The target is the transcription regulator PadR N-terminal domain-containing protein from Eubacteriales.

Target sequence: MTLPLSAPMLDLLVLSVIAEEDAYGYQIGRIIKRASATMKDSALYPILKRLQENHFVETYDRQFQGRNRKYYTITDAGRQYLAELTEEWERYRTVVDDIVKGGNLS

Starting antibody Fv, with heavy and light chains each numbered sequentially: VH: EVQLVQSGAEVKKPGASVKVSCKASGYTFTKHNIHWVRQAPGQGLEWIGGIKPYDGETFYRRKFQGRVTMTADTSTSTVYMELSSLRSEDTAVYYCARVSRVSYAFQYWGQGTLVTVSS VL: DVQVTQSPSSLSASVGDRVTITCRSSESIKSYYGIYDLSWYLHKPGKAPQLLIYEADELESGVPDRFSGSGSGTDFTLTISSLQPEDFATYYCQQSDEYYWTFGQGTKVEIK

Backbone model:
Amino acid sequence: MTLPLSAPMLDLLVLSVIAEEDAYGYQIGRIIKRASATMKDSALYPILKRLQENHFVETYDRQFQGRNRKYYTITDAGRQYLAELTEEWERYRTVVDDIVKGGNLS
Amino acid sequence: EVQLVQSGAEVKKPGASVKVSCKASGYTFTKHNIHWVRQAPGQGLEWIGGIKPYDGETFYRRKFQGRVTMTADTSTSTVYMELSSLRSEDTAVYYCARVSRVSYAFQYWGQGTLVTVSS
Amino acid sequence: DVQVTQSPSSLSASVGDRVTITCRSSESIKSYYGIYDLSWYLHKPGKAPQLLIYEADELESGVPDRFSGSGSGTDFTLTISSLQPEDFATYYCQQSDEYYWTFGQGTKVEIK
């Protein structure tokens, strides 16, 4: 059983992966499915396309043994957006943990 | 540039413990897991386990469960592996390695630390 | 627990030879649309292992393209198309499933 993820949470996950290492769609998809097992591969590429159109990621092709892979690399704008999403995630995570685990709300 | 620099060679007696360090640089320390792999003389590579530096969570190969402890110090960007109750078959070169988050391959390796266990 | 076994354990070859090393897993390696978590490493005495191939058939950056990987399911190969003097080493395959990392026993490639 998994909890559904909002679009900003998916952006956070995708950018977090790409910010550390350039990656292609199938690599990104298998990592994201750890958090959203119901996510179909067909749903990943619109996210990547939107991130590219907003200039948060760029692409390049890499060929090896006749195969072509489209890699995604994070931009400076993407890193700034990721920083904002990360900050919001930390606030969200703290509140959720307080409610679920019985922590004090200050 | 990603670098993993390990502590120097150790000589230990059976029954003792050894603690090997692995200092990371050139990347965000808390965002990548560090694993340990060893090679005994005349043997192949053997995976020991790994650690998530961001929260200290560890995962060990069953063979080493109970004898190995891995810790991370985020203030110094350093991972430690401690192996206790040493035996002669623990004589090996111990490597730390950073695993790729996307391919799960060991992309970056420390230089290795020779641990010799002898009477 | 998945085990990986390499063949041969050692081989002798000359500079310029084509070399093929095989790796067989005890269980079908989980794939994500044809992507297998199987890697190949080169290891020389006194040096750290060096990643050559990841995801069964992807060349690591900076690795010469005489190295290639192939395979699926349980059977994987590393090929060196034209062996060079610096390629005399021990080669390891390695499988992971996100939680466990397992090395093959190694294949020593020696100069004939």
């Amino acid at each position: 059983m998994t909890l559904p993820l909002s679009a900003p949470m998916l952006d956070l996950l995708v950018l977090s992966v790409i910010a550390e290492e350039d990656a292609y769609g199938y690599q990104i998809g298998r990592i994201i499915k750890r958090a959203s097992a119901t996510m179909k591969d067909s749903a990943l590429y619109p996210i990547l396309k939107r991130l590219q159109e907003n200039h948060f990621v760029e692409t390049y092709d890499r060929q090896f043994q006749g195969r072509n892979r489209k890699y995604y690399t994070i931009t400076d704008a993407g890193r700034q957006y990721l920083a904002e999403l990360t900050e919001e995630w930390e606030r969200y995570r703290t509140v959720v943990d307080d409610i679920v685990k019985g922590g004090n709300l200050s | 540039e990603v670098q993993l620099v390990q502590s120097g060679a150790e000589v230990k007696k059976p029954g003792a413990s050894v603690k090997v360090s692995c200092k990371a640089s050139g990347y965000t320390f808390t965002k990548h897991n560090i694993h340990w792999v060893r090679q005994a003389p005349g043997q192949g590579l053997e995976w020991i386990g790994g650690i998530k530096p961001y929260d200290g969570e560890t995962f060990y190969r069953r063979k080493f469960q109970g004898r190995v402890t891995m810790t991370a110090d985020t203030s110094t960007s350093t991972v430690y592996m401690e192996l206790s109750s040493l035996r002669s078959e623990d004589t090996a070169v111990y490597y730390c390695a950073r695993v790729s988050r996307v391919s799960y391959a060991f992309q970056y390796w420390g230089q290795g630390t020779l641990v010799t266990v002898s009477s | 627990d998945v085990q990986v076994t390499q063949s041969p354990s050692s081989l002798s070859a000359s500079v310029g030879d084509r070399v093929t090393i095989t790796c067989r897993s005890s269980e079908s390696i989980k794939s994500y649309y044809g992507i297998y978590d199987l890697s190949w490493y080169l290891h020389k005495p006194g040096k750290a292992p060096q990643l050559l191939i990841y995801e069964a058939d992807e060349l690591e950056s900076g690795v010469p393209d005489r190295f290639s990987g192939s395979g699926s399911g349980t059977d994987f190969t590393l090929t060196i198309s034209s062996l060079q003097p610096e390629d005399f080493a021990t080669y390891y395959c390695q499988q992971s499933d996100e939680y466990y990392w397992t090395f093959g026993q190694g294949t020593k490639v020696e100069i004939k």

All structures and outcomes described here come from computation, and none has been measured experimentally.

Trial 1. Heavy Lys31 in CDR-H1 rests against target Glu20 and forms a salt bridge with it. What does heavy K31M do?

Result: Predicted affinity is essentially unchanged, so the starting design remains the incumbent, the best design so far and the basis for the next trial. Methionine still lies against Glu20 but has no charge, which suggests that the salt bridge contributes little.

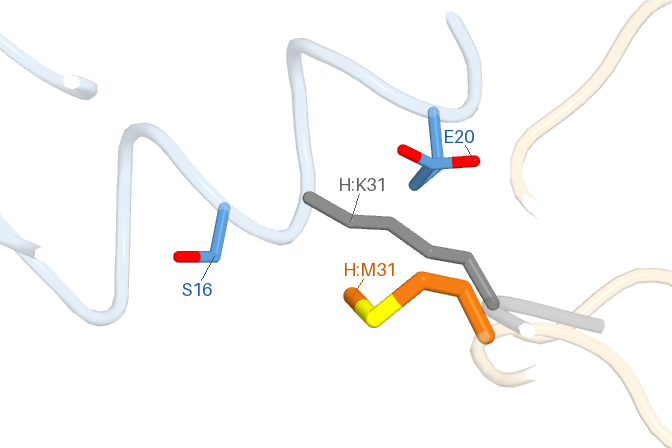
Heavy K31M beside target Ser16 and Glu20, with the old side chain gray, the new one orange and target residues blue. The close-ups each come from a single predicted structure, whose polar contacts are dashed; the text follows the consensus of the predictions, so the two can differ.

Trial 2. Light Glu98 in CDR-L3 pairs with target Arg34. What happens when light E98N is combined with heavy K31G, which removes the side chain facing target Glu20?

Result: Predicted affinity decreases. The complex cannot be modelled reliably, so the new contacts are unknown. Lost packing, a more flexible CDR-H1 or the missing charge opposite Arg34 could each be responsible.

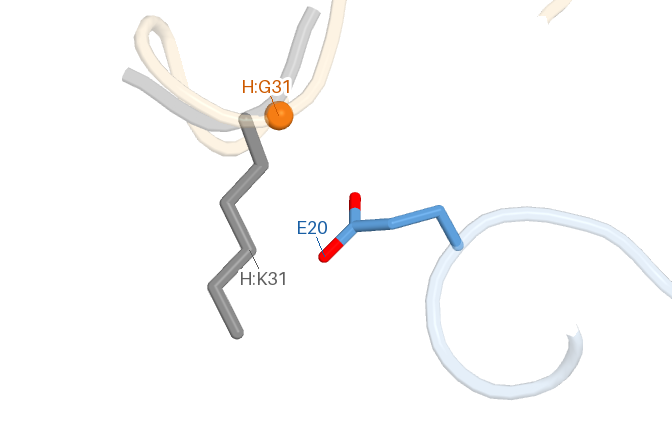
Heavy K31G beside target Glu20.

Trial 3. Light Tyr54, a framework residue, hydrogen-bonds to target Arg62 and Tyr71. How does light Y54N fare?

Result: Predicted affinity increases, and this design becomes the incumbent. Asparagine makes no lasting target contact, but light Glu58 now forms a salt bridge with Arg62 and a hydrogen bond with Tyr71. Removing the ring may let a carboxylate reach this basic patch. Elsewhere, heavy Gln107 replaces heavy Arg98 as a partner of target Glu21.

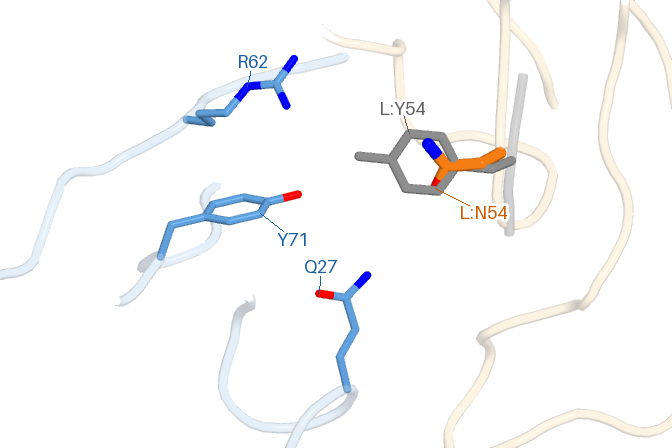
Light Y54N with target Gln27, Arg62 and Tyr71.

Trial 4. Heavy Val102 in CDR-H3 touches target Glu21, Gln27 and Ile31, and its backbone hydrogen-bonds to Arg30. Light Tyr32 in CDR-L1 lies against target Tyr26, Arg30 and Lys33, hydrogen-bonding to the lysine. What follows from heavy V102T with light Y32F?

Result: There is a large decrease in predicted affinity, and no dependable binding arrangement emerges. Threonine may put a hydroxyl where nonpolar packing is preferred, while phenylalanine lacks tyrosine's hydrogen-bonding group. Their effects cannot be separated.

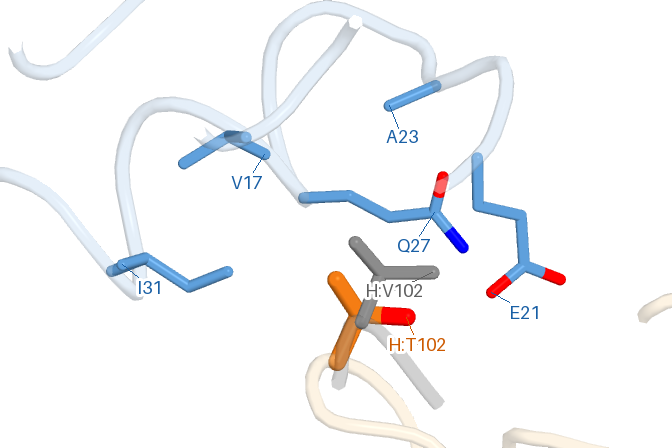
Heavy V102T among target Val17, Glu21, Ala23, Gln27 and Ile31.

Trial 5. Heavy Gln107 in CDR-H3 hydrogen-bonds to target Glu21. What is the effect of heavy Q107Y?

Result: The mutation decreases predicted affinity. Tyrosine finds no stable partner on the target, and heavy Val102 also loses contact with Glu21. The rigid ring probably cannot position a hydrogen-bond donor as glutamine does.

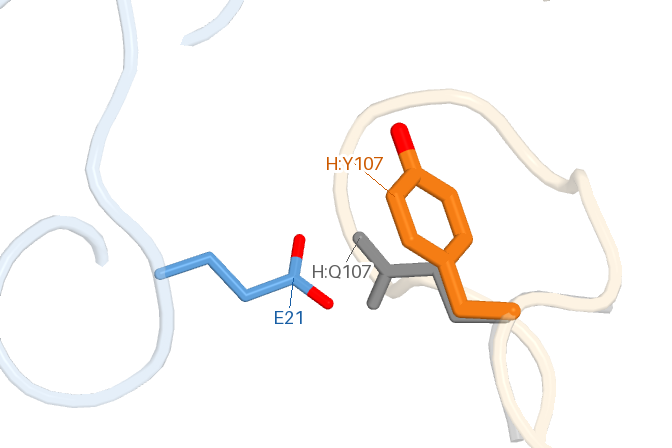
Heavy Q107Y near target Glu21.

Trial 6. Heavy Tyr104 in CDR-H3 only grazes target Arg30. Light Glu58 in CDR-L2 forms salt bridges with target Arg62 and Arg69 and a hydrogen bond with Tyr71. How does the design respond to heavy Y104W plus light E58Q?

Result: Predicted affinity decreases. Tryptophan remains marginal to the interface, while glutamine keeps the hydrogen bond but loses the salt bridges. The missing charge is the likelier cause, although it is not tested alone.

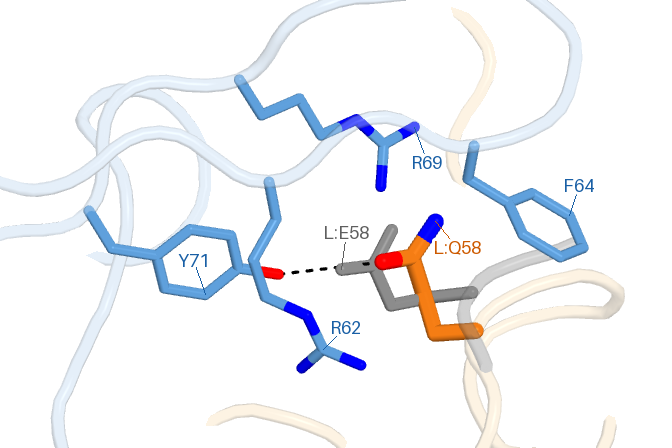
Light E58Q with target Arg62, Phe64, Arg69 and Tyr71.

Trial 7. Light Glu55 in CDR-L2 hydrogen-bonds to target Tyr24 and Gln27, while light Tyr32 spans target Tyr26, Arg30 and Lys33. What do light Y32W and E55Y do together?

Result: The pair decreases predicted affinity. Tryptophan retains only the Arg30 contact. Light Tyr55 touches Tyr24 and Gln27 but hydrogen-bonds only to the latter. Either larger side chain may fit poorly among these polar groups.

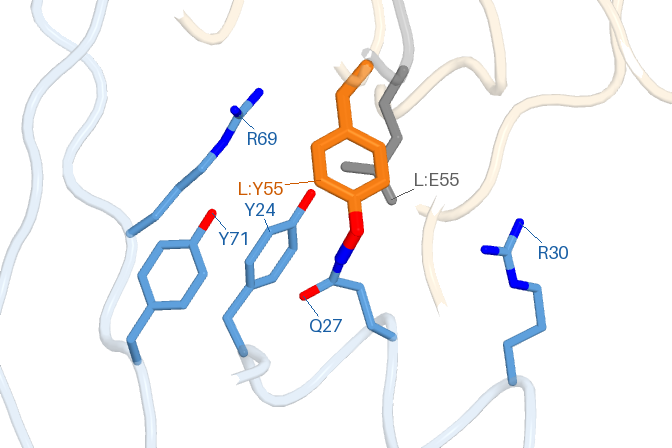
Light E55Y with target Tyr24, Gln27, Arg30, Arg69 and Tyr71.

Trial 8. Light Ile35 in CDR-L1 sits against target Tyr24 and Tyr26. How does light I35N compare with the incumbent?

Result: Predicted affinity decreases. Asparagine hydrogen-bonds to Tyr24 but gives up the packing against both tyrosines. A new hydrogen bond must compete with water, and here it apparently does not repay the lost hydrophobic contact.

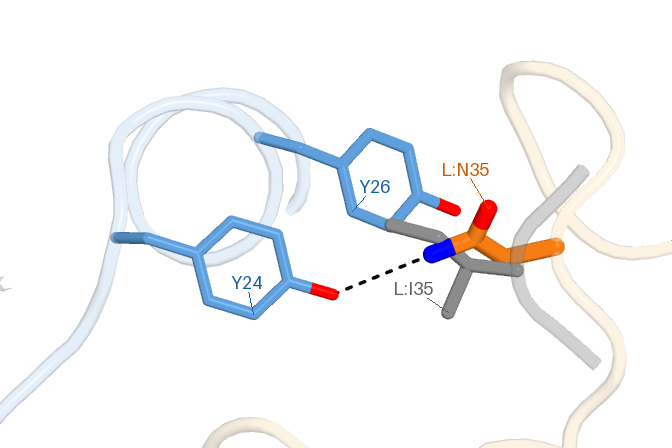
Light I35N beside target Tyr24 and Tyr26.

Trial 9. Heavy His32 in CDR-H1 touches and hydrogen-bonds to target Glu20, and heavy Tyr104 just reaches target Arg30. What comes of heavy H32F with heavy Y104F?

Result: Predicted affinity increases, and both mutations enter the incumbent. Heavy Phe32 lies across target Glu20 and Glu21, while heavy Phe104 meets target Arg30 and Ile31. Charged side chains have nonpolar stems, and packing against these may outweigh the lost hydrogen bond. This trial alone cannot assign the credit.

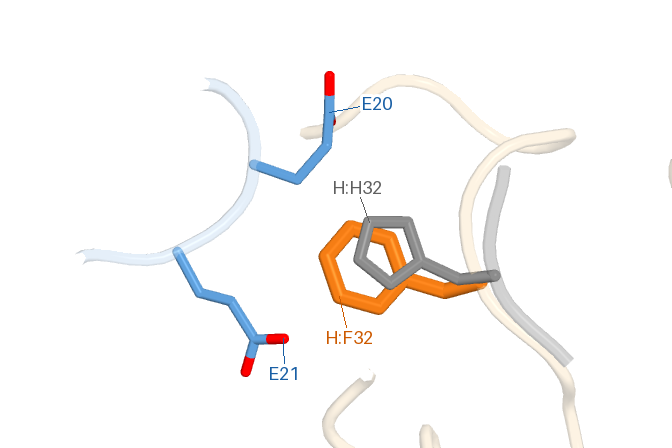
Heavy H32F beside target Glu20 and Glu21.

Trial 10. Heavy Phe104 now contacts target Arg30 and Ile31. What happens when heavy F104Y restores the tyrosine?

Result: Predicted affinity holds about level, and the incumbent keeps phenylalanine. Tyrosine again only brushes Arg30, and heavy Val102 regains contact with Ile31. Since the reversal makes little difference, heavy H32F probably accounts for the preceding gain.

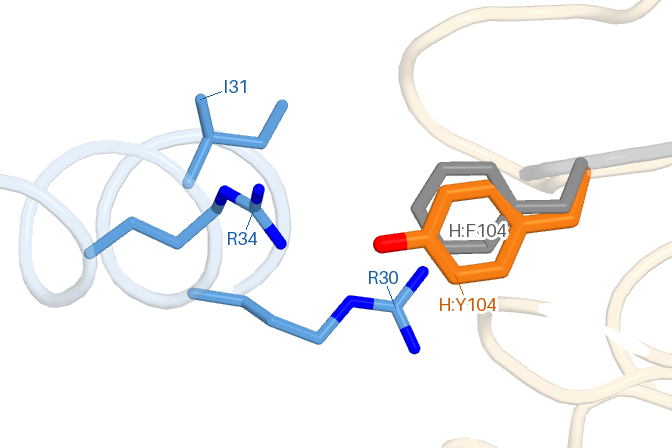
Heavy F104Y with target Arg30, Ile31 and Arg34.

Trial 11. Heavy Arg101 in CDR-H3 lies along target Glu20, and its backbone hydrogen-bonds to target Glu21. What does heavy R101Y change?

Result: Predicted affinity decreases sharply. The backbone bond survives, but tyrosine leans on target Val17 instead of Glu20. A flexible, positive side chain likely suits this acidic stretch, even without a modelled salt bridge.

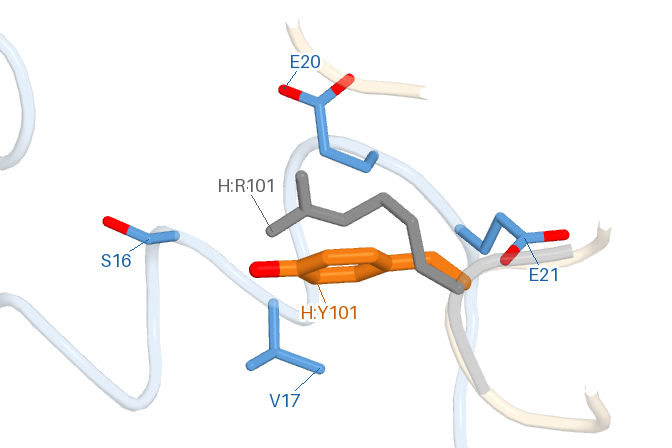
Heavy R101Y with target Ser16, Val17, Glu20 and Glu21.

Trial 12. Heavy Ser103 in CDR-H3 makes only glancing contact with target Arg30. How does heavy S103Y perform?

Result: Predicted affinity scarcely moves, and the incumbent stands. Tyrosine merely skims target Gln27 and Arg30, with some reshuffling of nearby contacts. The position seems to have room for a ring but little for it to grip.

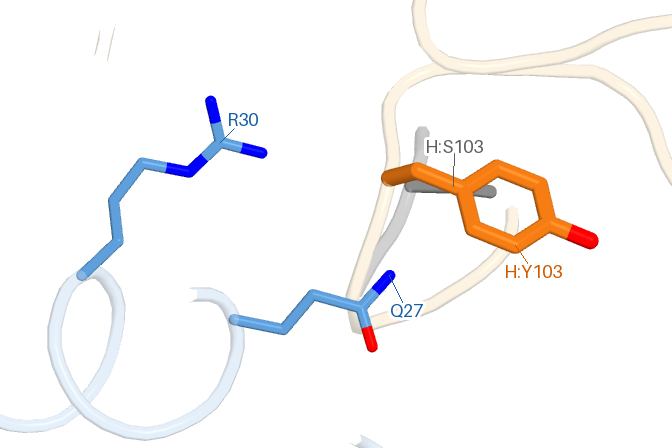
Heavy S103Y near target Gln27 and Arg30.

Trial 13. Heavy Thr28 in CDR-H1 hardly reaches target Glu20, while heavy Ser100 in CDR-H3 hydrogen-bonds to target Glu21. What is the outcome of heavy T28N with heavy S100Y?

Result: A steep decrease in predicted affinity follows. Asparagine stays peripheral, and tyrosine presses against Glu21 without the hydrogen bond. Heavy Arg98 regains its salt bridge to Glu21, but contacts with target Arg30, Lys33 and Arg67 are lost elsewhere. Crowding by the new ring is a plausible cause, though neither mutation is isolated.

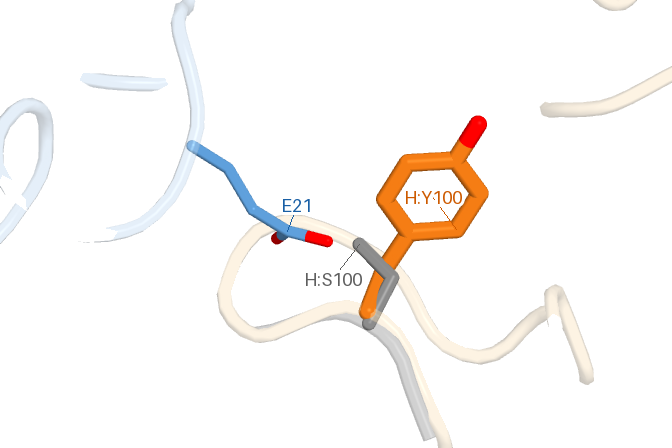
Heavy S100Y beside target Glu21.

Trial 14. Heavy Phe104 rests on target Arg30 and Ile31. Light Tyr32 touches target Tyr26, Arg30 and Lys33 and hydrogen-bonds to Lys33 and Asp41. What do heavy F104G and light Y32D produce?

Result: Predicted affinity stays about the same, so neither is adopted. Glycine has no persistent target contact, and aspartate touches only Arg30. Heavy Val102 picks up Ile31 and light Ile35 picks up Arg30, perhaps compensating for the missing rings. The mutations could also have opposing effects.

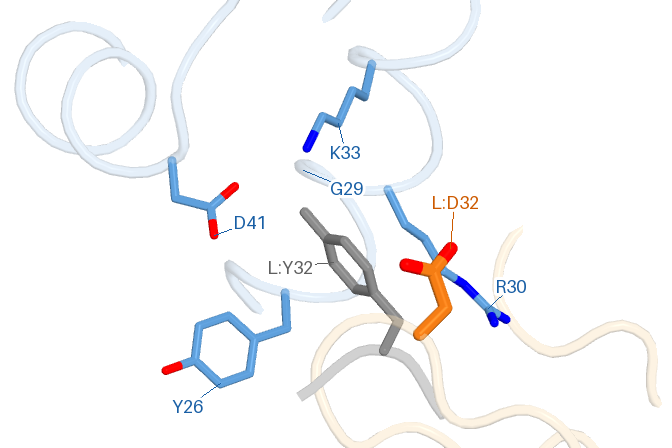
Light Y32D with target Tyr26, Gly29, Arg30, Lys33 and Asp41.

Trial 15. Light Tyr32 still contacts target Tyr26, Arg30, Lys33 and Asp41, whereas light Trp101 in CDR-L3 has no consistent target partner. What if light Y32D is paired with light W101Y?

Result: Predicted affinity increases, and the incumbent takes both mutations. Light Asp32 forms a salt bridge with Lys33, and light Tyr33 and Ile35 both gain contact with Arg30. An acid plausibly suits this basic helix face. Light Tyr101 stays off the target, but an indirect contribution cannot be excluded.

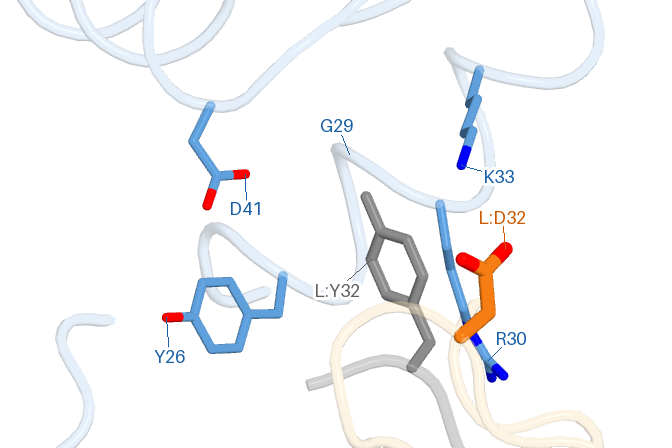
Light Y32D near target Tyr26, Gly29, Arg30, Lys33 and Asp41.

Trial 16. Light Glu55 touches and hydrogen-bonds to target Tyr24 and Gln27, and now also forms a salt bridge with target Arg30. What does light E55Y do on its own?

Result: It decreases predicted affinity. Tyrosine keeps the interactions with Gln27 but loses those with Tyr24 and Arg30. Consistent with trial 7, this site appears to favor a carboxylate, which can accept hydrogen bonds while balancing a positive charge.

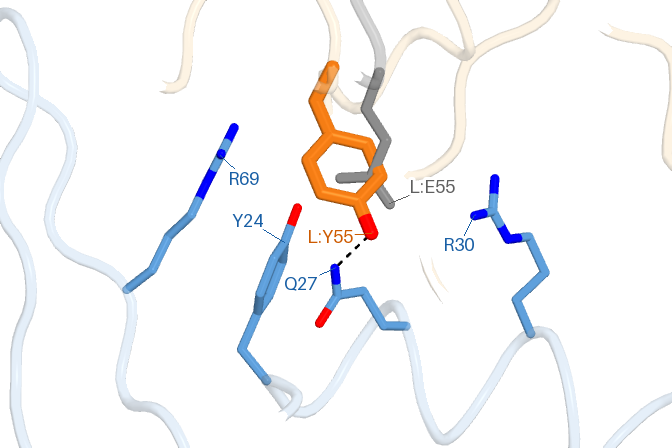
Light E55Y with target Tyr24, Gln27, Arg30 and Arg69.

Trial 17. Light Tyr33 in CDR-L1 nestles against target Tyr26, Gly29, Arg30 and Asp41. What happens with light Y33F?

Result: There is no appreciable change in predicted affinity, and the incumbent is retained. Phenylalanine keeps the contacts with Tyr26, Gly29 and Arg30 and trades Asp41 for target Lys33. The hydroxyl therefore seems dispensable.

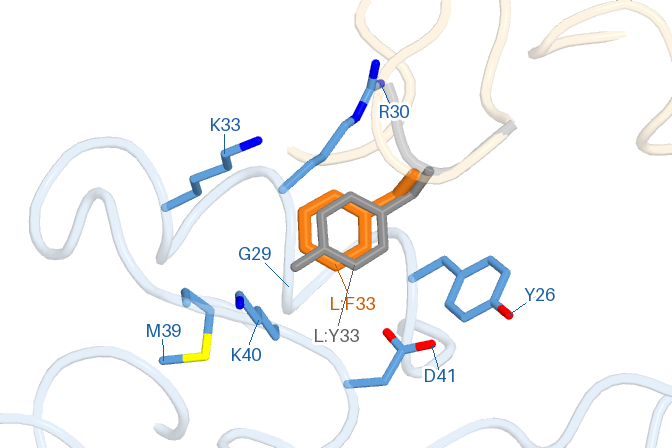
Light Y33F among target Tyr26, Gly29, Arg30, Lys33 and Asp41.

The best design overall comes from trial 15 and carries heavy H32F and Y104F with light Y32D, Y54N and W101Y. Its predicted affinity is far higher than that of the starting design, and its interface is modelled with confidence.

Final sequence: VH: EVQLVQSGAEVKKPGASVKVSCKASGYTFTKFNIHWVRQAPGQGLEWIGGIKPYDGETFYRRKFQGRVTMTADTSTSTVYMELSSLRSEDTAVYYCARVSRVSFAFQYWGQGTLVTVSS VL: DVQVTQSPSSLSASVGDRVTITCRSSESIKSDYGIYDLSWYLHKPGKAPQLLINEADELESGVPDRFSGSGSGTDFTLTISSLQPEDFATYYCQQSDEYYYTFGQGTKVEIK

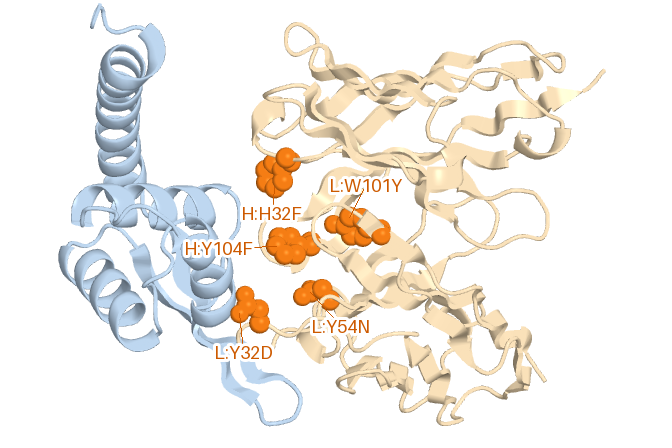
The final complex, with the target pale blue, the binder pale orange and side chains that differ from the start shown as orange spheres.

At target Glu20 and Glu21, the predictions favor close packing with well-placed polar groups: phenylalanine at heavy 32, arginine at heavy 101 and probably a small hydrogen-bond donor at heavy 100. Heavy Val102 extends that packing to target Gln27 and Ile31. The charge at heavy 31 appears optional, and heavy 103 and 104 tolerate some variation.

From target Tyr24 to Lys33, the favored design combines hydrophobic side chains with acids. An aromatic ring at light 33 and isoleucine at light 35 provide packing, light Glu55 and the untested light Asp37 pair with target Arg30, and light Asp32 pairs with target Lys33. At the strands bearing target Arg62, Arg69 and Tyr71, the predictions favor the smaller asparagine over tyrosine at light 54, apparently giving an acid at light 58 better access.

The predictions argue against removing the acids that face target arginines, making light 35 polar, or placing tyrosine at heavy 101, heavy 107 and probably heavy 100.